The starting design is a 70-residue minibinder with three helices, aimed at an apple (Malus domestica) protein containing a plant O-methyltransferase dimerisation domain. Its third helix makes most of the contacts, lying across a largely hydrophobic, helical surface with charged residues nearby.

Target sequence: MGSTGEAQTTPTQVSDEETNLFAMQLVNAPFLPIVLKAALELDLLEIMAKAGLGTFVSPTDLASQLPTKNPDDPVMLDRMMHLLVSYSILTYSLSMLPDDNVERLYGLGPICKFLT

Starting binder: DDFDIEELLESFGEKMEEEAGEEGAEKFRSFAEEIKEIVKNNPDIPPDEDTIQAPFGAFYLVYLKKAKEE

Every structure and every effect on binding here comes from a computer model, not from measurement. Each trial mutates the running best, initially this starting binder.

## Trial 1: K15→Y and I35→S

In helix 1, K15 forms a salt bridge with target D72 and touches target M76, while I35 in helix 2 meets target F31. What do K15→Y and I35→S do?

Prediction: Binding is greatly reduced, and the model cannot place the binder reliably. Losing either the charge pair or the hydrophobic contact could be responsible.

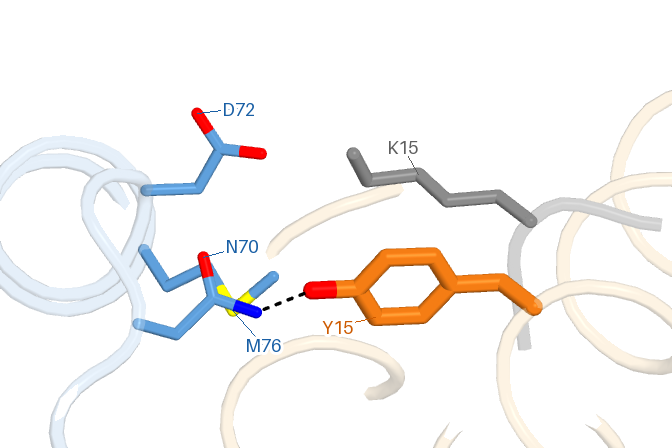
K15→Y near target N70, D72 and M76, with the old side chain gray, the new one orange and target residues blue. Dashes in these pictures mark polar contacts in a single prediction; the text goes by what most predictions agree on, which may be fewer bonds.

## Trial 2: F12→E and I35→E

F12 in helix 1 rests against target M76, and I35 against target F31. How do F12→E and I35→E fare?

Prediction: The pair is strongly deleterious in the model, which finds no dependable binding arrangement. Charges are probably costly at these hydrophobic positions.

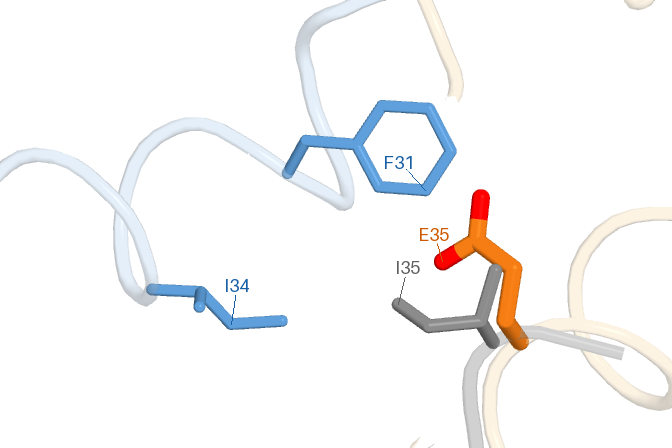
I35→E, overlaid on the earlier design's pose, beside target F31 and I34.

## Trial 3: I45→F

The binder's loop residue I45 touches target V27. What follows from I45→F?

Prediction: Computed affinity increases, making this the running best. F45 keeps the contact, and binder P47 now meets target F31. The larger ring may settle the loop against the target.

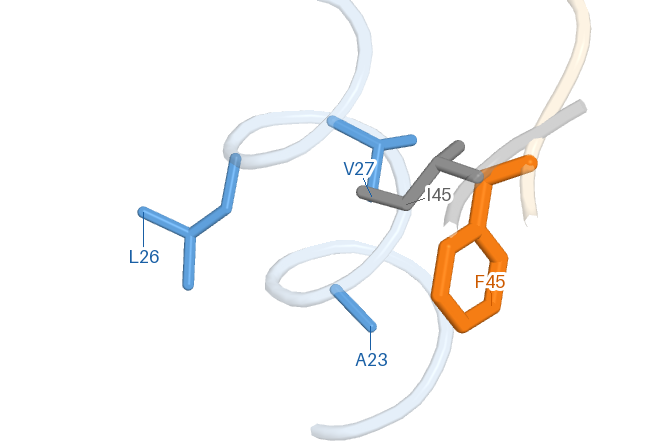
I45→F beside target A23, L26 and V27.

## Trial 4: L64→M

L64 in helix 3 lies against target T68. Does L64→M matter?

Prediction: The mutation is neutral and is not kept. Methionine, similarly nonpolar, makes the same contact, though binder I52 loses touch with target F31.

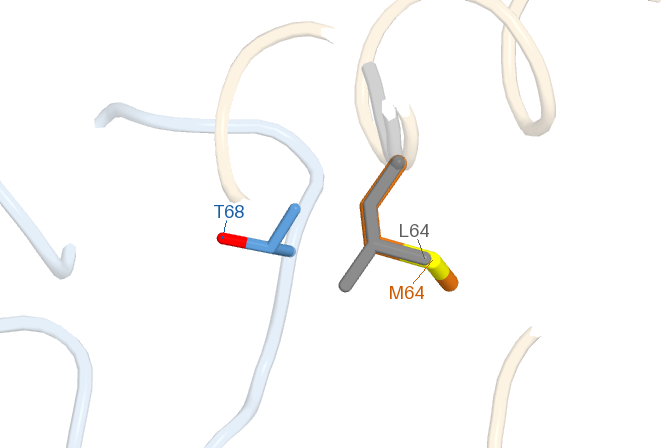
L64→M beside target T68.

## Trial 5: E22→P and Y60→F

E22 in helix 2 has no lasting target contact, while Y60 in helix 3 touches target N70 and M76, hydrogen-bonding to the former. What about E22→P with Y60→F?

Prediction: Modelled binding is essentially unchanged, so the running best stands. P22 stays off the interface, and F60 keeps both neighbours without the hydrogen bond, suggesting the hydroxyl is dispensable.

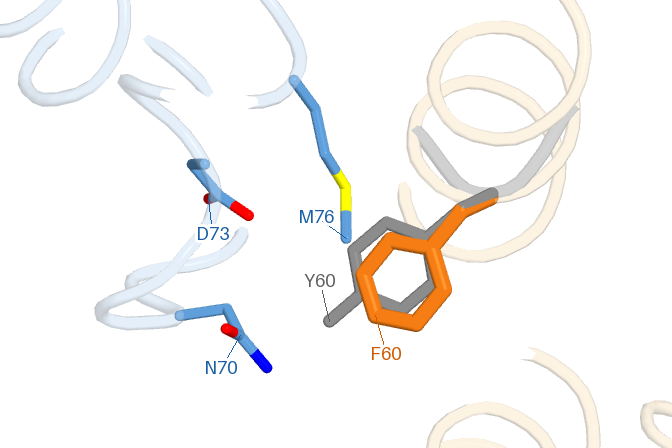
Y60→F among target N70, D73 and M76.

## Trial 6: P55→V

P55 in helix 3 sits against target F31. How does P55→V compare?

Prediction: It is tolerated, but not adopted. Valine preserves that contact, while binder E19 loses a hydrogen bond to target N70.

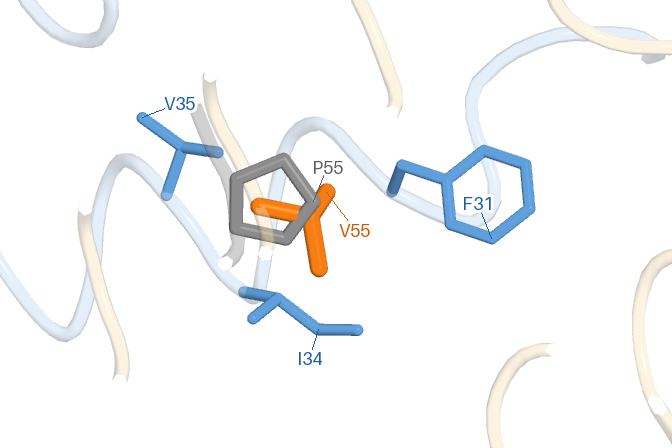
P55→V near target F31, I34 and V35.

## Trial 7: V39→F and V62→Y

V39 in helix 2 grazes target F31, and V62 in helix 3 nestles among target A38, E41 and L42. What happens with V39→F and V62→Y?

Prediction: The design is far less likely to bind, by the model. F39 makes no lasting contact, Y62 retains only target E41, and binder K66 loses its salt bridge to that glutamate. Despite new contacts from binder A58 and K65, tyrosine may be too bulky here, though neither mutation is tested alone.

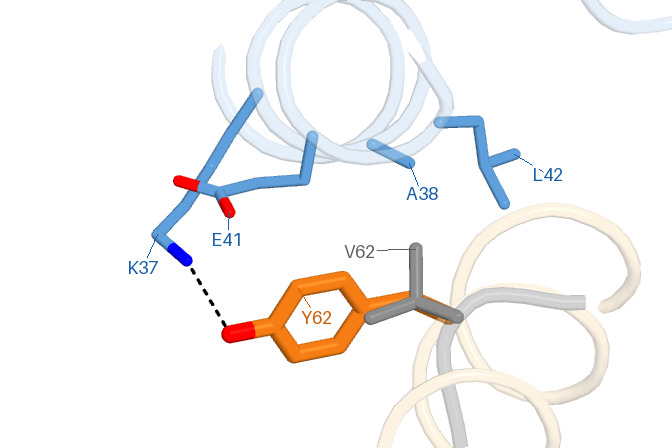
V62→Y beside target K37, A38, E41 and L42.

## Trial 8: K66→L

K66 in helix 3 pairs with target E41. What does K66→L change?

Prediction: Expected affinity decreases. Leucine finds no stable partner on the target, suggesting that the salt bridge contributes.

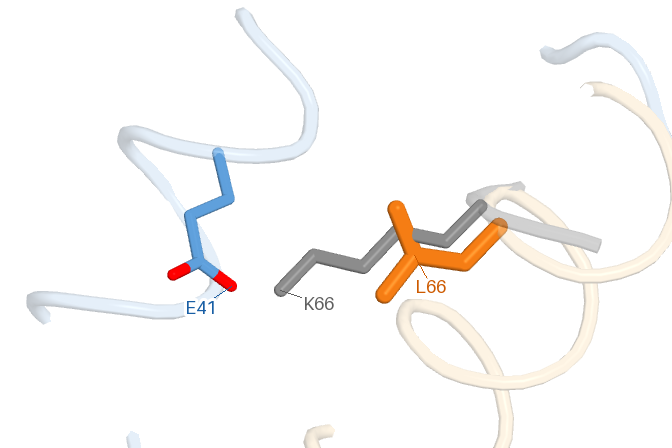
K66→L near target E41.

## Trial 9: F12→L and K65→E

F12 touches target M76, and K65 in helix 3 lies along target L42 and P67. Where do F12→L and K65→E lead?

Prediction: Computed binding is reduced. L12 loses its contact and E65 keeps only target P67, while other contacts shift. Either mutation could be the cause.

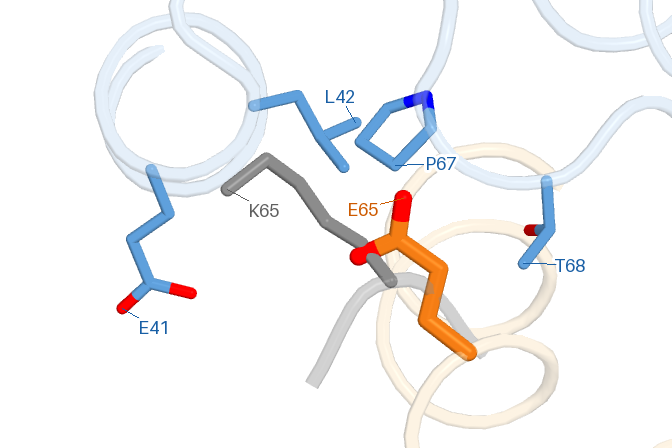
K65→E among target E41, L42, P67 and T68.

## Trial 10: P55→V and Y60→F

P55 meets target F31, and Y60 meets target N70 and M76. What if P55→V and Y60→F come together?

Prediction: The combination is advantageous, and both join F45 in the running best. Each keeps its neighbours, minus the tyrosine's hydrogen bond. Binder A54 gains target M80, while binder I35 leaves target F31. Replacing proline may let helix 3 seat the phenylalanine better, but the contacts do not clearly explain why the pair helps when trials 5 and 6 are neutral.

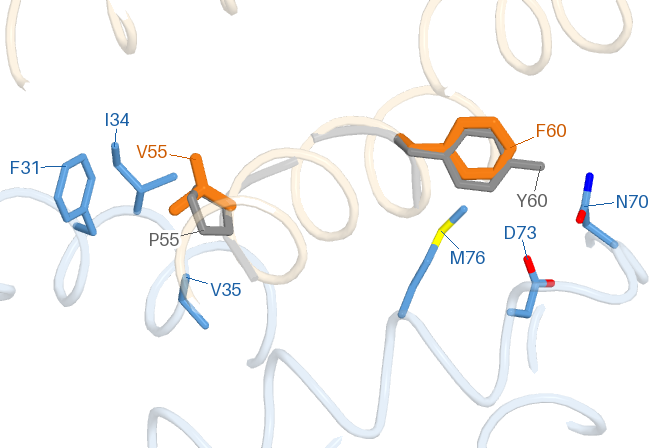
Y60→F and P55→V with target F31, I34, V35, N70, D73 and M76.

## Trial 11: D44→H and G57→D

The binder's loop residue D44 has no consistent target partner, and G57 in helix 3 only brushes target M76 and M80. What comes of D44→H and G57→D?

Prediction: The model finds the pair damaging. H44 remains unengaged, while D57 touches both methionines and forms a salt bridge with target R79. Binder F12, K15 and E19 lose contacts, hinting that helix 1 is displaced.

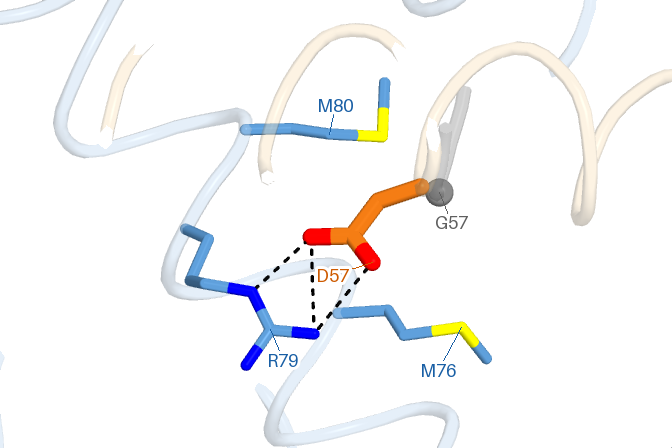
G57→D beside target M76, R79 and M80.

## Trial 12: A58→L and L61→F

In helix 3, A58 touches target M80, and L61 sits among target L42, L66, D73, M76 and L77. How do A58→L and L61→F perform?

Prediction: Modelled affinity decreases sharply. L58 additionally reaches target V35 and A38, and F61 trades target M76 for T68, but binder K15 loses its salt bridge. The combined bulk may disturb the fit.

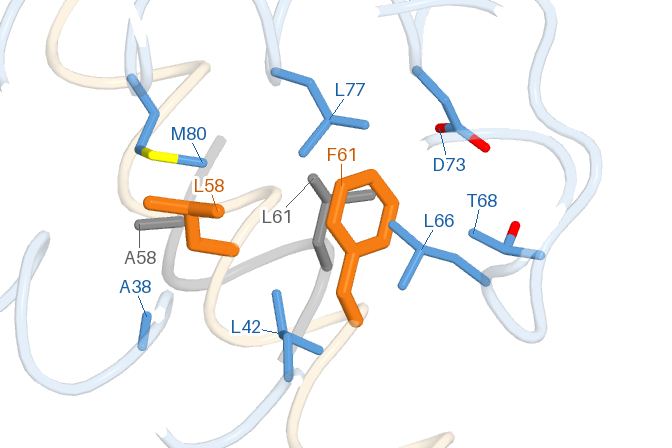
L61→F and A58→L with target A38, L42, L66, T68, D73, L77 and M80.

## Trial 13: G57→D

G57 lightly contacts target M76 and M80. What does G57→D do alone?

Prediction: It is deleterious. D57 again meets both methionines and pairs with target R79, and the same helix 1 contacts disappear. Crowding a charge against the methionines probably costs more than the salt bridge returns.

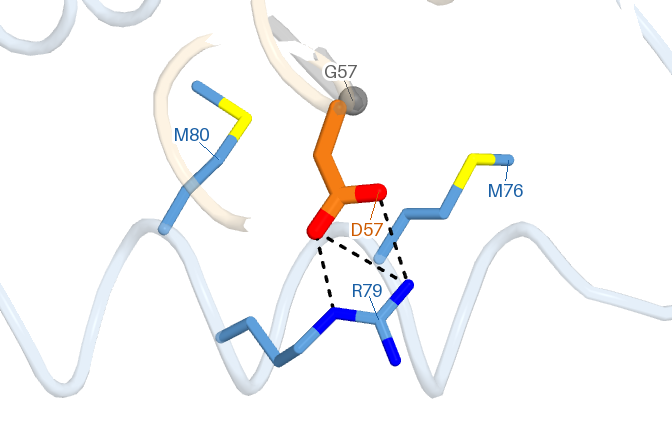
G57→D alone, near target M76, R79 and M80.

## Trial 14: V55→L

V55 rests on target F31. Does V55→L make a difference?

Prediction: Computed binding is about the same, so valine stays. Leucine also reaches target I34 and V35, but binder F12, K15 and D50 lose contacts, perhaps cancelling the gain.

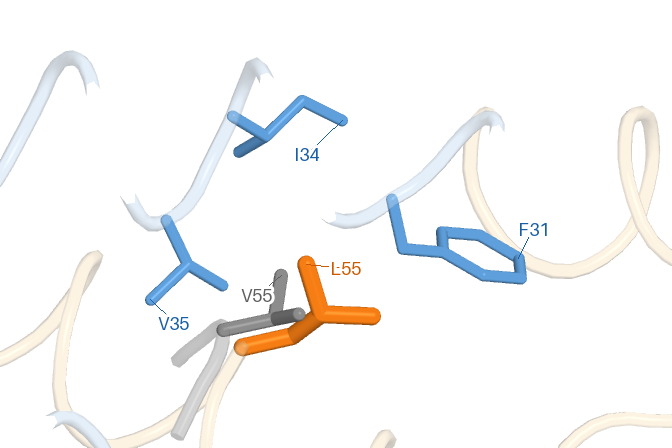
V55→L beside target F31, I34 and V35.

## Trial 15: K65→E

K65 runs alongside target L42 and P67. How does K65→E fare by itself?

Prediction: The variant is less likely to bind, by the model. E65 keeps both contacts and hydrogen-bonds to target T68, but lies near the acidic target D73. Repulsion plausibly outweighs the added bonding.

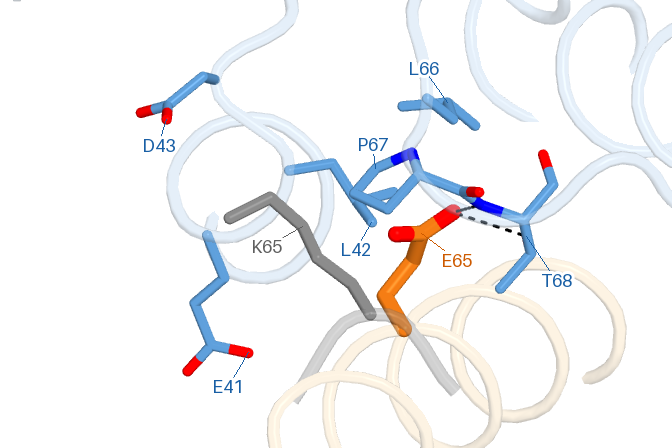
K65→E with target E41, L42, D43, L66, P67 and T68.

## Trial 16: Q53→K and G57→D

Q53 in helix 3 hydrogen-bonds to target R79, and G57 skims target M76 and M80. What results from Q53→K with G57→D?

Prediction: Expected binding is reduced. D57 pairs with target R79, but K53 brings a like charge close to that arginine, and binder D50 loses its salt bridge to it. Since G57→D is damaging alone, the lysine's share is unclear.

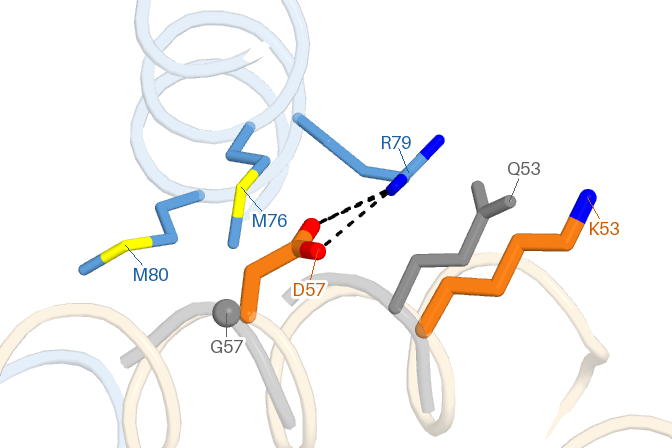
G57→D and Q53→K near target M76, R79 and M80.

## Trial 17: F60→M

F60 contacts target N70 and M76. What is the effect of F60→M?

Prediction: The swap is tolerated, though not carried forward. M60 retains only target M76, which may be the contact that matters here.

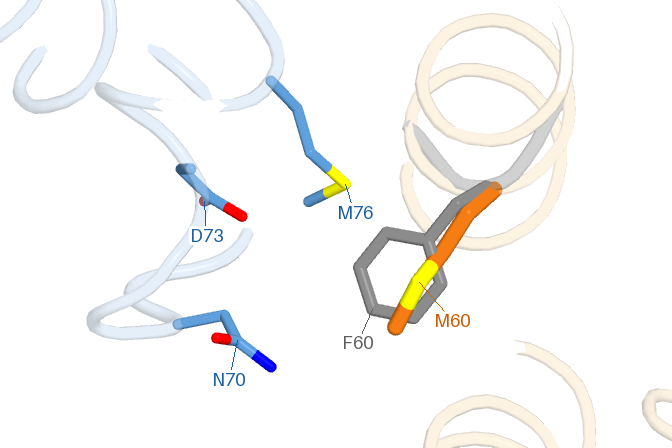
F60→M among target N70, D73 and M76.

## Trial 18: F45→L

In the binder's loop, F45 leans on target V27. How does F45→L compare?

Prediction: It is neutral, and phenylalanine stays. Leucine keeps the contact, so a ring seems unnecessary. Isoleucine touches the same residue yet fares worse than phenylalanine in trial 3, so side-chain shape may matter.

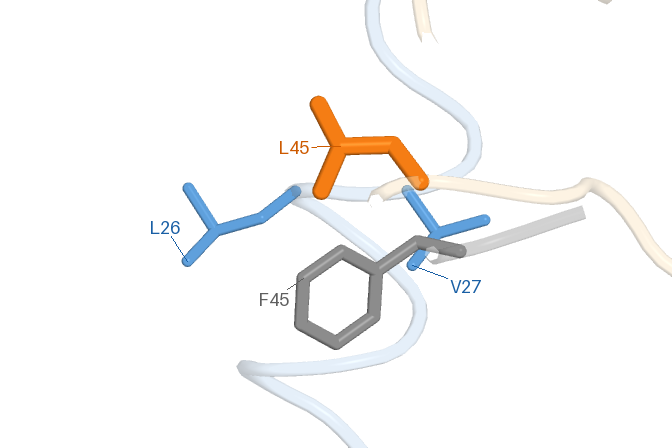
F45→L beside target L26 and V27.

## What this target wants

The overall best carries I45→F, P55→V and Y60→F. Its predicted binding is greatly improved over the start, and the model is confident in its interface.

Final binder: DDFDIEELLESFGEKMEEEAGEEGAEKFRSFAEEIKEIVKNNPDFPPDEDTIQAVFGAFFLVYLKKAKEE

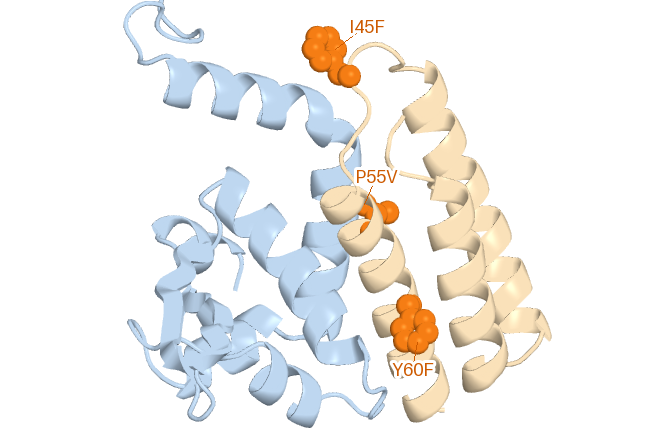
The final complex, with the target pale blue, the binder pale orange and the mutated side chains as orange spheres.

The predictions favor a closely fitting hydrophobic face on binder helix 3. That means valine or leucine at 55 against target F31, phenylalanine or methionine at 60 against target M76, and the original G57, A58, L61 and V62. In the loop, phenylalanine or leucine at 45 suits target V27.

Around this core, they favor lysine at binder 65 and 66, the latter paired with target E41. The best design also keeps K15 against target D72, and D50 and Q53 against target R79, although no trial isolates their value.

The model disfavors acids at binder 57 or 65, paired mutations that make 35 polar while changing 12 or 15, and added bulk at 58 with 61 or at 39 with 62. A new contact alone is a poor guide, because predicted affinity can still fall when the surrounding fit suffers.